# Mutating a minibinder against a bacterial VapC45 PIN-like domain-containing protein

Target sequence: MSAASFTSTPRRQSYTFFVDRDLGRKIVPQALRDAGAQVEIHDDHFPQGALDAEWLPEVGRRGWVLVTKDREIRYRAAEREALLNAGVRAFVLRTRGLSGPDNAQILVRALPRMVRFCIGNPPPFIAAVLPSGGVTMLFRESRRRRRRRRAPRS

Starting binder sequence: MSELRRVSRREMRRLLREALRAAFGRDPSPEVAERVLDRMDEMGILAVQIWTEEELEGIMDYYARRYLR

Here is the predicted structure of the unmutated complex.
Amino acid sequence: MSAASFTSTPRRQSYTFFVDRDLGRKIVPQALRDAGAQVEIHDDHFPQGALDAEWLPEVGRRGWVLVTKDREIRYRAAEREALLNAGVRAFVLRTRGLSGPDNAQILVRALPRMVRFCIGNPPPFIAAVLPSGGVTMLFRESRRRRRRRRAPRS
Amino acid sequence: MSELRRVSRREMRRLLREALRAAFGRDPSPEVAERVLDRMDEMGILAVQIWTEEELEGIMDYYARRYLR
Repeated sequence: MSAASFTSTPRRQSYTFFVDRDLGRKIVPQALRDAGAQVEIHDDHFPQGALDAEWLPEVGRRGWVLVTKDREIRYRAAEREALLNAGVRAFVLRTRGLSGPDNAQILVRALPRMVRFCIGNPPPFIAAVLPSGGVTMLFRESRRRRRRRRAPRS
Repeated sequence: MSELRRVSRREMRRLLREALRAAFGRDPSPEVAERVLDRMDEMGILAVQIWTEEELEGIMDYYARRYLR
């Protein structure tokens, strides 16, 4: 039983966003902070060479919301499974060839939608942030959970 | 395999109607289907014309389930 439900300051609907290395260390994190988000960045917590298998479980345990531009998630089932099995909420920014400031602008525009999406959707999930700033679900079941729910073929 | 698919607004409507039919058990009314499609358009989904098949499945499942509520 968490004492926070009765005796601490009222819990706001706030999430800590974890900004992946591929979105940079400076422009995107700062723009999100300026817009009121709590932001952590990869390089403050993990070595430059850390593998996804090393830091994703920790992000999941901390309940941080991953923001990334990693395109492999769209095409590779193993990348999707790693995120989903780690229990992570992830937003994948779907832009190509845009500058850091342009990506930051899109993410700031999306921020209220990302927060509402997190409220309405428990982890894990992978959603897209579109160039408009819109947000949509893409994937939410891990392969392990699908196997238990269905008789899988292998 | 995640293969890329180019999807027009007309194709999105067709995919959505199929997903709604599968979820609801009968054809959706044109009005309901258009309302959901307008919602997808508001999020910018229809402005993106290239998706993987798995992405399309996830989008359609999400929006079809929201209609049933």

The site on the target combined a strand segment from Gly134 to Arg140 with nearby Leu130, helix residues Arg74, Tyr75, Arg80, Arg113 and Phe117, and loop residues Arg94, Asn121 and Ser132. It offered hydrophobic patches among many arginines. The binder had 69 residues, so every residue numbered 70 or higher below belongs to the target.

All structures and binding outcomes came from computation, and none was measured. Each variant was built on the best design so far and compared with it.

## Isoleucine 45 to valine, threonine 52 to valine, glutamate 54 to alanine, glycine 58 to alanine

In the starting binder, Ile45 packed against the target's Thr136, and Thr52 against Tyr75. Glu54 and Gly58, in the third helix, only grazed the area around Leu138.

Together the mutations were a large downgrade to predicted binding, and no reliable pose emerged. Shortening Ile45, removing the Thr52 hydroxyl or crowding position 58 could each have contributed.

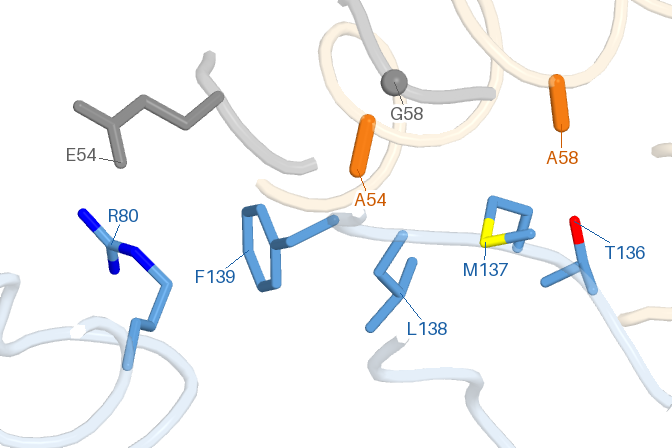
Glutamate 54 and glycine 58 to alanine, overlaid on the earlier pose near Arg80, Leu138 and Phe139, with old side chains gray, new ones orange and target residues blue. Throughout, dashed lines are the polar contacts of just the one model drawn; the text follows the consensus of the predictions, so the two can differ.

## Methionine 43 to lysine, isoleucine 50 to leucine, glutamate 54 to serine, glutamate 55 to methionine

Met43 lay against Gly134 and made a backbone hydrogen bond to Ser132, while the Ile50 backbone bonded to Arg94. Glu54 was peripheral, but Glu55 packed against Arg74 and Leu138 and formed a salt bridge with Arg74.

With these changes, predicted affinity fell steeply, and the binder could not be placed with confidence. Losing the salt bridge and adding a lysine near target arginines were both plausible causes.

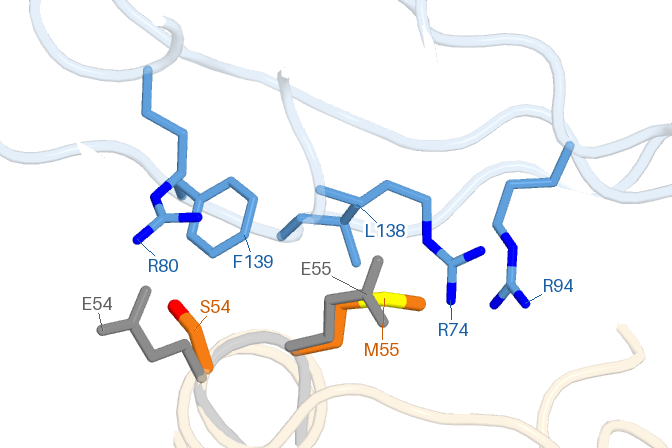
Glutamate 55 to methionine and glutamate 54 to serine, overlaid on the earlier pose near Arg74, Arg80 and Leu138.

## Threonine 52 to asparagine

Thr52, on the binder's second strand, rested against the target's Tyr75.

The variant's computed affinity was far lower than that of the best design so far, with no dependable pose. Threonine's branched side chain favors strands and offers a methyl group for packing. Asparagine lacks both features, which may have unsettled the strand or its contact.

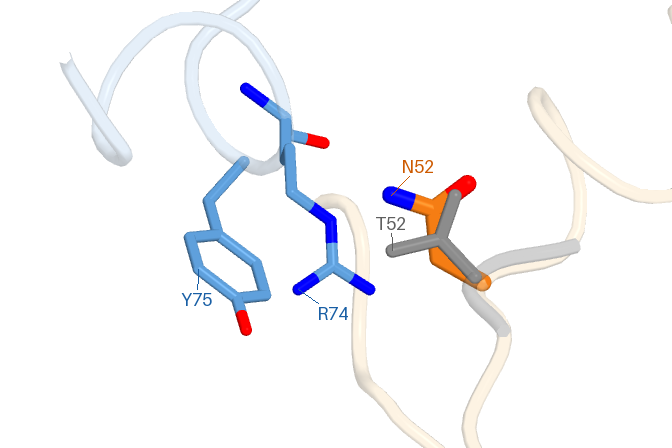
Threonine 52 to asparagine, overlaid on the earlier pose beside Arg74 and Tyr75.

## Glutamate 55 to aspartate

This mutation kept the charge but removed one methylene from the side chain that paired with Arg74 and lay against Leu138.

Predicted recognition of the target was much poorer, and the model settled on no convincing arrangement. Charge alone was evidently insufficient. Glutamate's length probably let it reach the arginine while packing along the way, and aspartate is also less comfortable in a helix.

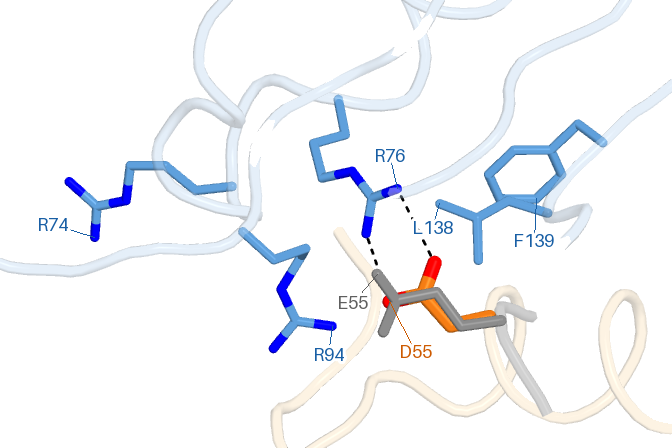
Glutamate 55 to aspartate, with Arg74, Arg94, Leu138 and Phe139.

## Serine 2 to leucine, valine 48 to alanine, isoleucine 50 to valine, glutamate 55 to serine

Ser2 touched Tyr75, and Val48 brushed Arg94, Leu130 and Pro131. Ile50 supplied its backbone bond to Arg94, and Glu55 its salt bridge to Arg74.

Under these mutations, modelled affinity went down sharply and no trustworthy pose remained. Serine has neither the reach nor the charge of Glu55, making it a likely culprit, though the other mutations could have shared the blame.

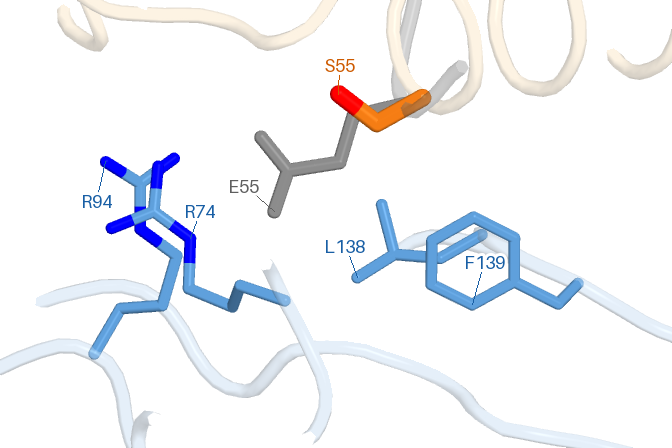
Glutamate 55 to serine, overlaid on the earlier pose near Arg74, Arg94 and Leu138.

## Tyrosine 63 to tryptophan

Tyr63, in the binder's third helix, made only glancing contact with the target's Thr136.

The mutation was an upgrade to predicted binding. Trp63 hydrogen-bonded to Thr136, probably because the indole presented its NH where the tyrosine hydroxyl had found no partner. Tryptophan was carried forward in the new best design so far.

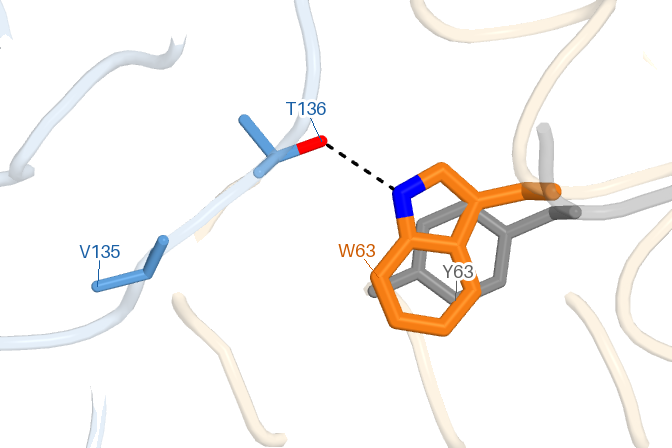
Tyrosine 63 to tryptophan, beside Val135 and Thr136.

## Isoleucine 59 to leucine

Ile59, one helical turn from Glu55, packed against the target's Leu138.

With this change of branching, predicted affinity fell. Leu59 packed against Thr136 instead, and Met43 gained contact with Val135, but Leu4 lost Tyr75. Glu55 lost both its packing and its salt bridge with Arg74 and ended up near the like-charged Asp70. Leucine's shape seemingly shifted the binder enough to disturb that pairing, and isoleucine was retained.

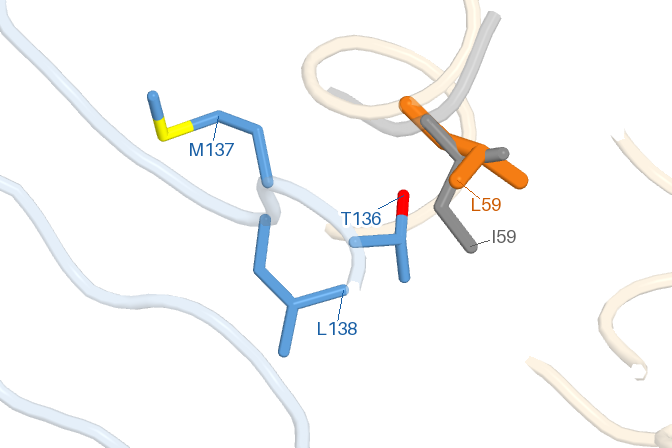
Isoleucine 59 to leucine, facing Thr136, Met137 and Leu138.

## Methionine 43 to tryptophan, tryptophan 51 to leucine, glutamate 55 to aspartate, isoleucine 59 to aspartate

In the best design so far, Met43 packed against Arg113 and Gly134, Trp51 against Arg94, and Ile59 against Leu138. Glu55 now bridged both Arg74 and Arg94.

This variant's computed affinity was far lower, and its placement was uncertain. Aspartate at 55 had already been damaging alone in the starting design. A charge facing Leu138, extra bulk at 43 and the loss of the ring at 51 may have added to the harm.

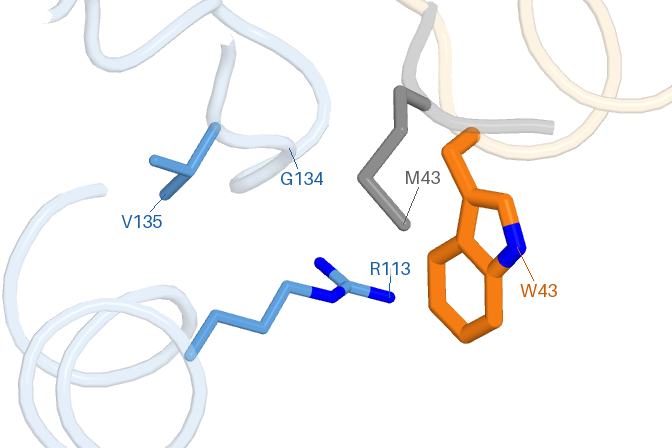
Methionine 43 to tryptophan, overlaid on the earlier pose near Arg113, Gly134 and Val135.

## Methionine 1 to glutamate, methionine 43 to leucine, isoleucine 50 to aspartate, isoleucine 59 to glutamate

Met1 had no lasting target contact. Met43 lay against Arg113 and Gly134, the Ile50 backbone held Arg94, and Ile59 covered Leu138.

Modelled recognition was much poorer, with no credible pose. Aspartate is a poor strand former, and glutamate at 59 would put a charge against a hydrophobic patch. Either could explain the loss, but neither was tested alone.

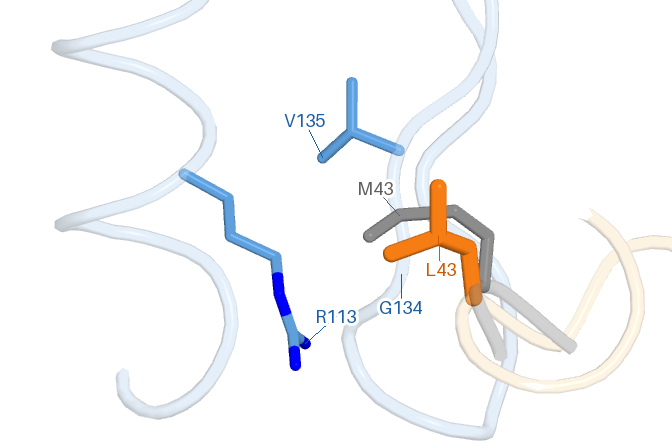
Methionine 43 to leucine, overlaid on the earlier pose near Arg113, Gly134 and Val135.

## Methionine 1 to glutamine, isoleucine 50 to valine, glutamate 55 to tyrosine, isoleucine 59 to leucine

Met1 made no steady contact, whereas Ile50 bonded to Arg94, Glu55 paired with Arg74 and Arg94, and Ile59 packed against Leu138.

Under this combination, predicted affinity dropped a long way and the pose became unreliable. Tyrosine could not replace the salt bridges, and leucine at 59 had been unfavorable alone, so the two may have compounded each other.

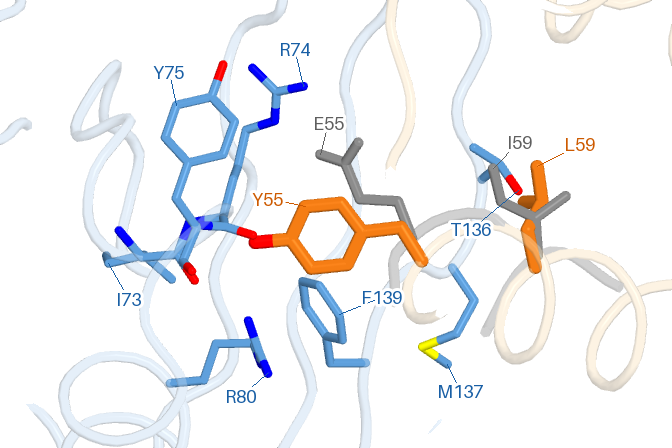
Glutamate 55 to tyrosine and isoleucine 59 to leucine, overlaid on the earlier pose near Arg74, Tyr75, Thr136 and Phe139.

## Leucine 4 to isoleucine, glycine 44 to isoleucine, glutamate 54 to methionine, tyrosine 62 to tryptophan

Leu4 packed against Tyr75, Glu54 against Phe139, and Tyr62 against Phe117 and Met137. Gly44, in a loop, skimmed Leu130 and Ser132.

The set amounted to a major downgrade in computed binding, leaving no well-defined complex. Isoleucine may have blocked a turn that needed glycine, or tryptophan may have been too large for the Tyr62 site.

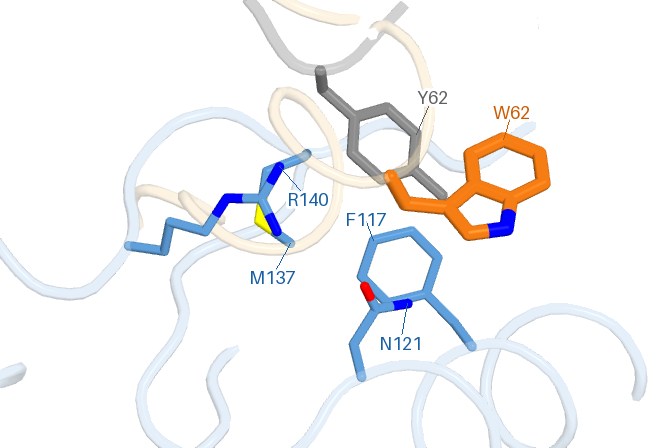
Tyrosine 62 to tryptophan, overlaid on the earlier pose near Phe117, Asn121, Met137 and Arg140.

## Arginine 39 to glutamate

Arg39, in the binder's second helix, had no persistent contact with the target.

With the charge reversed, predicted affinity rose. Glu39 made no steady contact either, so the interface did not explain the gain. A more negative binder may have suited the arginine-rich site at a distance. The mutation joined Trp63 in the best design so far.

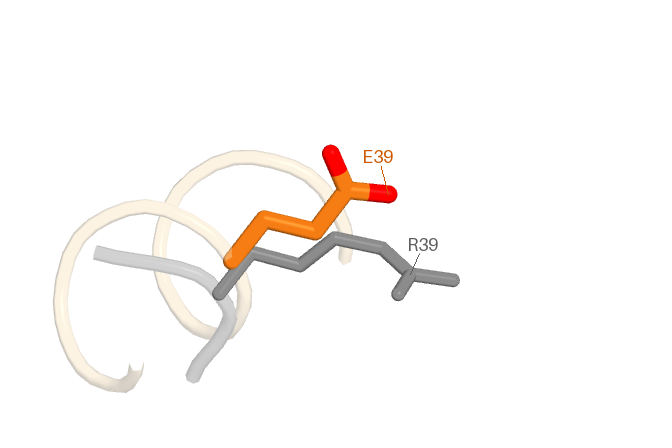
Arginine 39 to glutamate, with no target residue close enough to be drawn.

## Valine 48 to serine

Val48 sat in a binder loop, lightly touching Arg94 and Leu130.

The variant's computed affinity was about the same as that of the best design so far. Ser48 had no steady contact and Trp51 lost its packing against Arg94, while Leu4 gained packing and Ile50 a backbone hydrogen bond with Arg74. These changes may have offset one another, and the mutation was not adopted at this point.

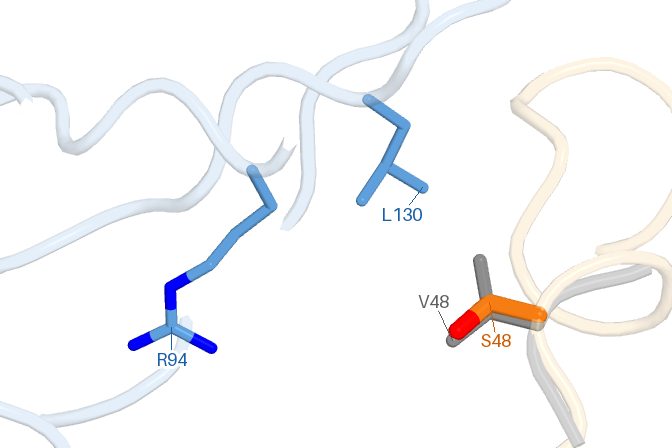
Valine 48 to serine, near Arg94 and Leu130.

## Isoleucine 59 to methionine

This mutation put an unbranched side chain where Ile59 packed against Leu138.

Predicted recognition was essentially intact. Met59 moved onto Thr136 as leucine had, but Glu55 kept its salt bridge with Arg74. Methionine's flexibility probably let it fit without displacing its neighbors. The best design so far kept isoleucine.

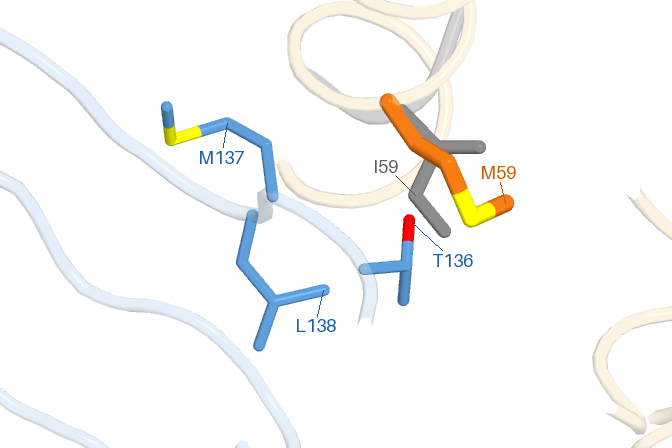
Isoleucine 59 to methionine, facing Thr136, Met137 and Leu138.

## Arginine 9 to alanine, valine 48 to serine, glutamate 54 to leucine, isoleucine 59 to methionine

Arg9, in the first helix, had no steady target contact, and Val48 grazed Arg94 and Leu130. Glu54 packed against Phe139, and Ile59 against Leu138.

Under these mutations, modelled affinity went up. Ala9 and Ser48 made no steady contacts, Leu54 brushed Arg80, Leu138 and Phe139, and Met59 packed against Leu138. Elsewhere, Ile50 gained a backbone bond to Arg74, and Trp51 reached Leu130.

Ser48 and Met59 had each been neutral alone, so the gain presumably came from the other mutations or from the combination. All four were carried forward.

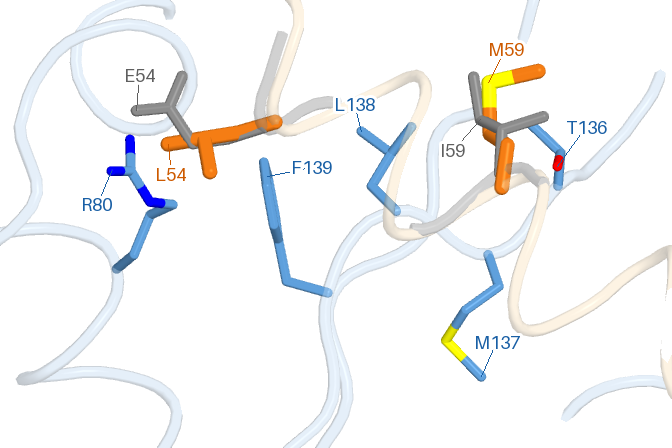
Glutamate 54 to leucine and isoleucine 59 to methionine, near Arg80, Thr136, Leu138 and Phe139.

## Leucine 54 to valine

Leu54 sat at the rim of the interface, in slight contact with Arg80, Leu138 and Phe139.

The mutation was roughly neutral for predicted binding. Val54 packed against Phe139, suggesting that this edge position accepted either hydrophobic side chain. Leucine stayed.

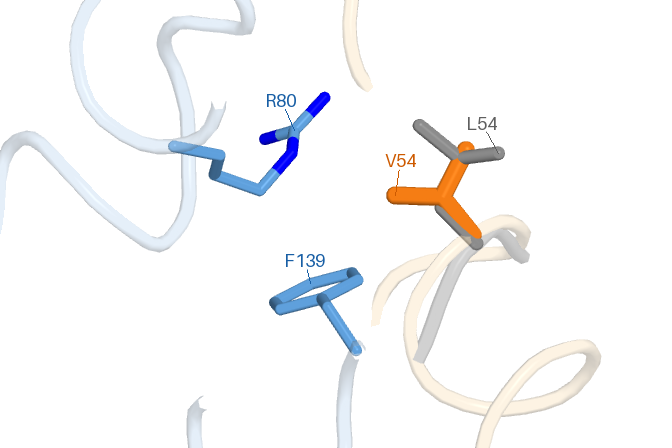
Leucine 54 to valine, beside Arg80 and Phe139.

## Serine 48 to glutamate, isoleucine 50 to proline, leucine 54 to glutamate, aspartate 61 to glutamate

Ser48 had no steady contact, and Leu54 only a light one around Phe139. The Ile50 backbone bonded to Arg74 and Arg94, and Asp61 formed a salt bridge with Arg140.

With these changes, predicted affinity fell. Glu48 gained a salt bridge with Arg94, Pro50 kept both backbone bonds, Glu54 packed against Phe139, and Glu61 paired with Arg143 instead of Arg140. However, Trp51 lost Leu130, Thr52 lost Arg74, and Met59 slid from Leu138 to Thr136. The added salt bridge apparently did not make up for the altered packing, and none of these mutations was kept.

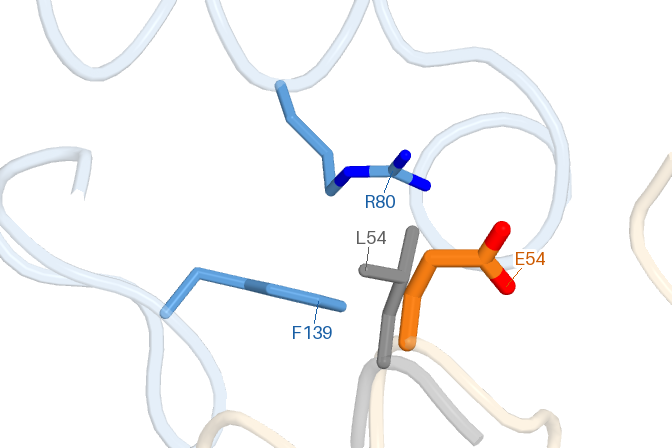
Leucine 54 to glutamate, beside Arg80 and Phe139.

## The final design

The best design overall carried Ala9, Glu39, Ser48, Leu54, Met59 and Trp63. It had a confidently modelled interface and was predicted to bind far better than the starting design.

Final binder sequence: MSELRRVSAREMRRLLREALRAAFGRDPSPEVAERVLDEMDEMGILASQIWTELELEGMMDYWARRYLR

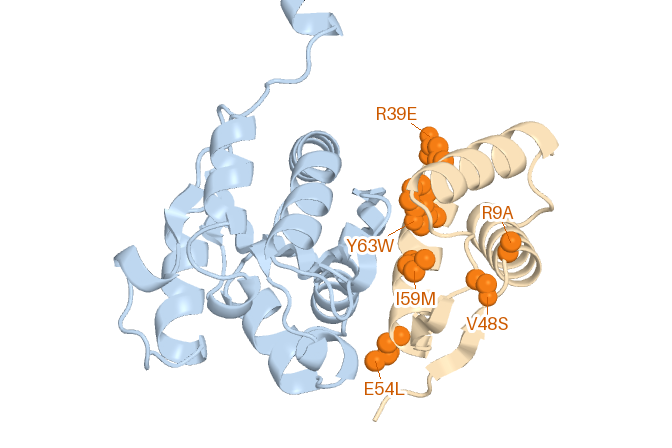
The whole final complex, with the target pale blue, the binder pale orange and side chains that differ from the start as orange spheres.

## What the predictions favored against this target

The predictions favored glutamate at binder position 55, long enough to bridge Arg74 and Arg94 while packing against Leu138 and Phe139. Next to it, the binder's second strand offered backbone hydrogen bonds from Ile50, an aromatic ring at 51 for Arg94 and Leu130, and threonine at 52 against Arg74.

Along the target's strand, they favored isoleucine or methionine at 59 and tryptophan at 63 for its bond to Thr136. Leu4, Met43, Ile45, Asp61 and Tyr62 completed the interface, although none was mutated alone. Positions 48 and 54 tolerated some variation, and glutamate was preferred to arginine at 39, away from the contact surface.

The clearest things to avoid were aspartate at 55, asparagine at 52 and leucine at 59. Every variant that replaced Glu55 or put a charge at 59 was predicted to bind far worse, though most carried other mutations too. Extra acidic residues at the interface brought no assured gain, despite the many arginines.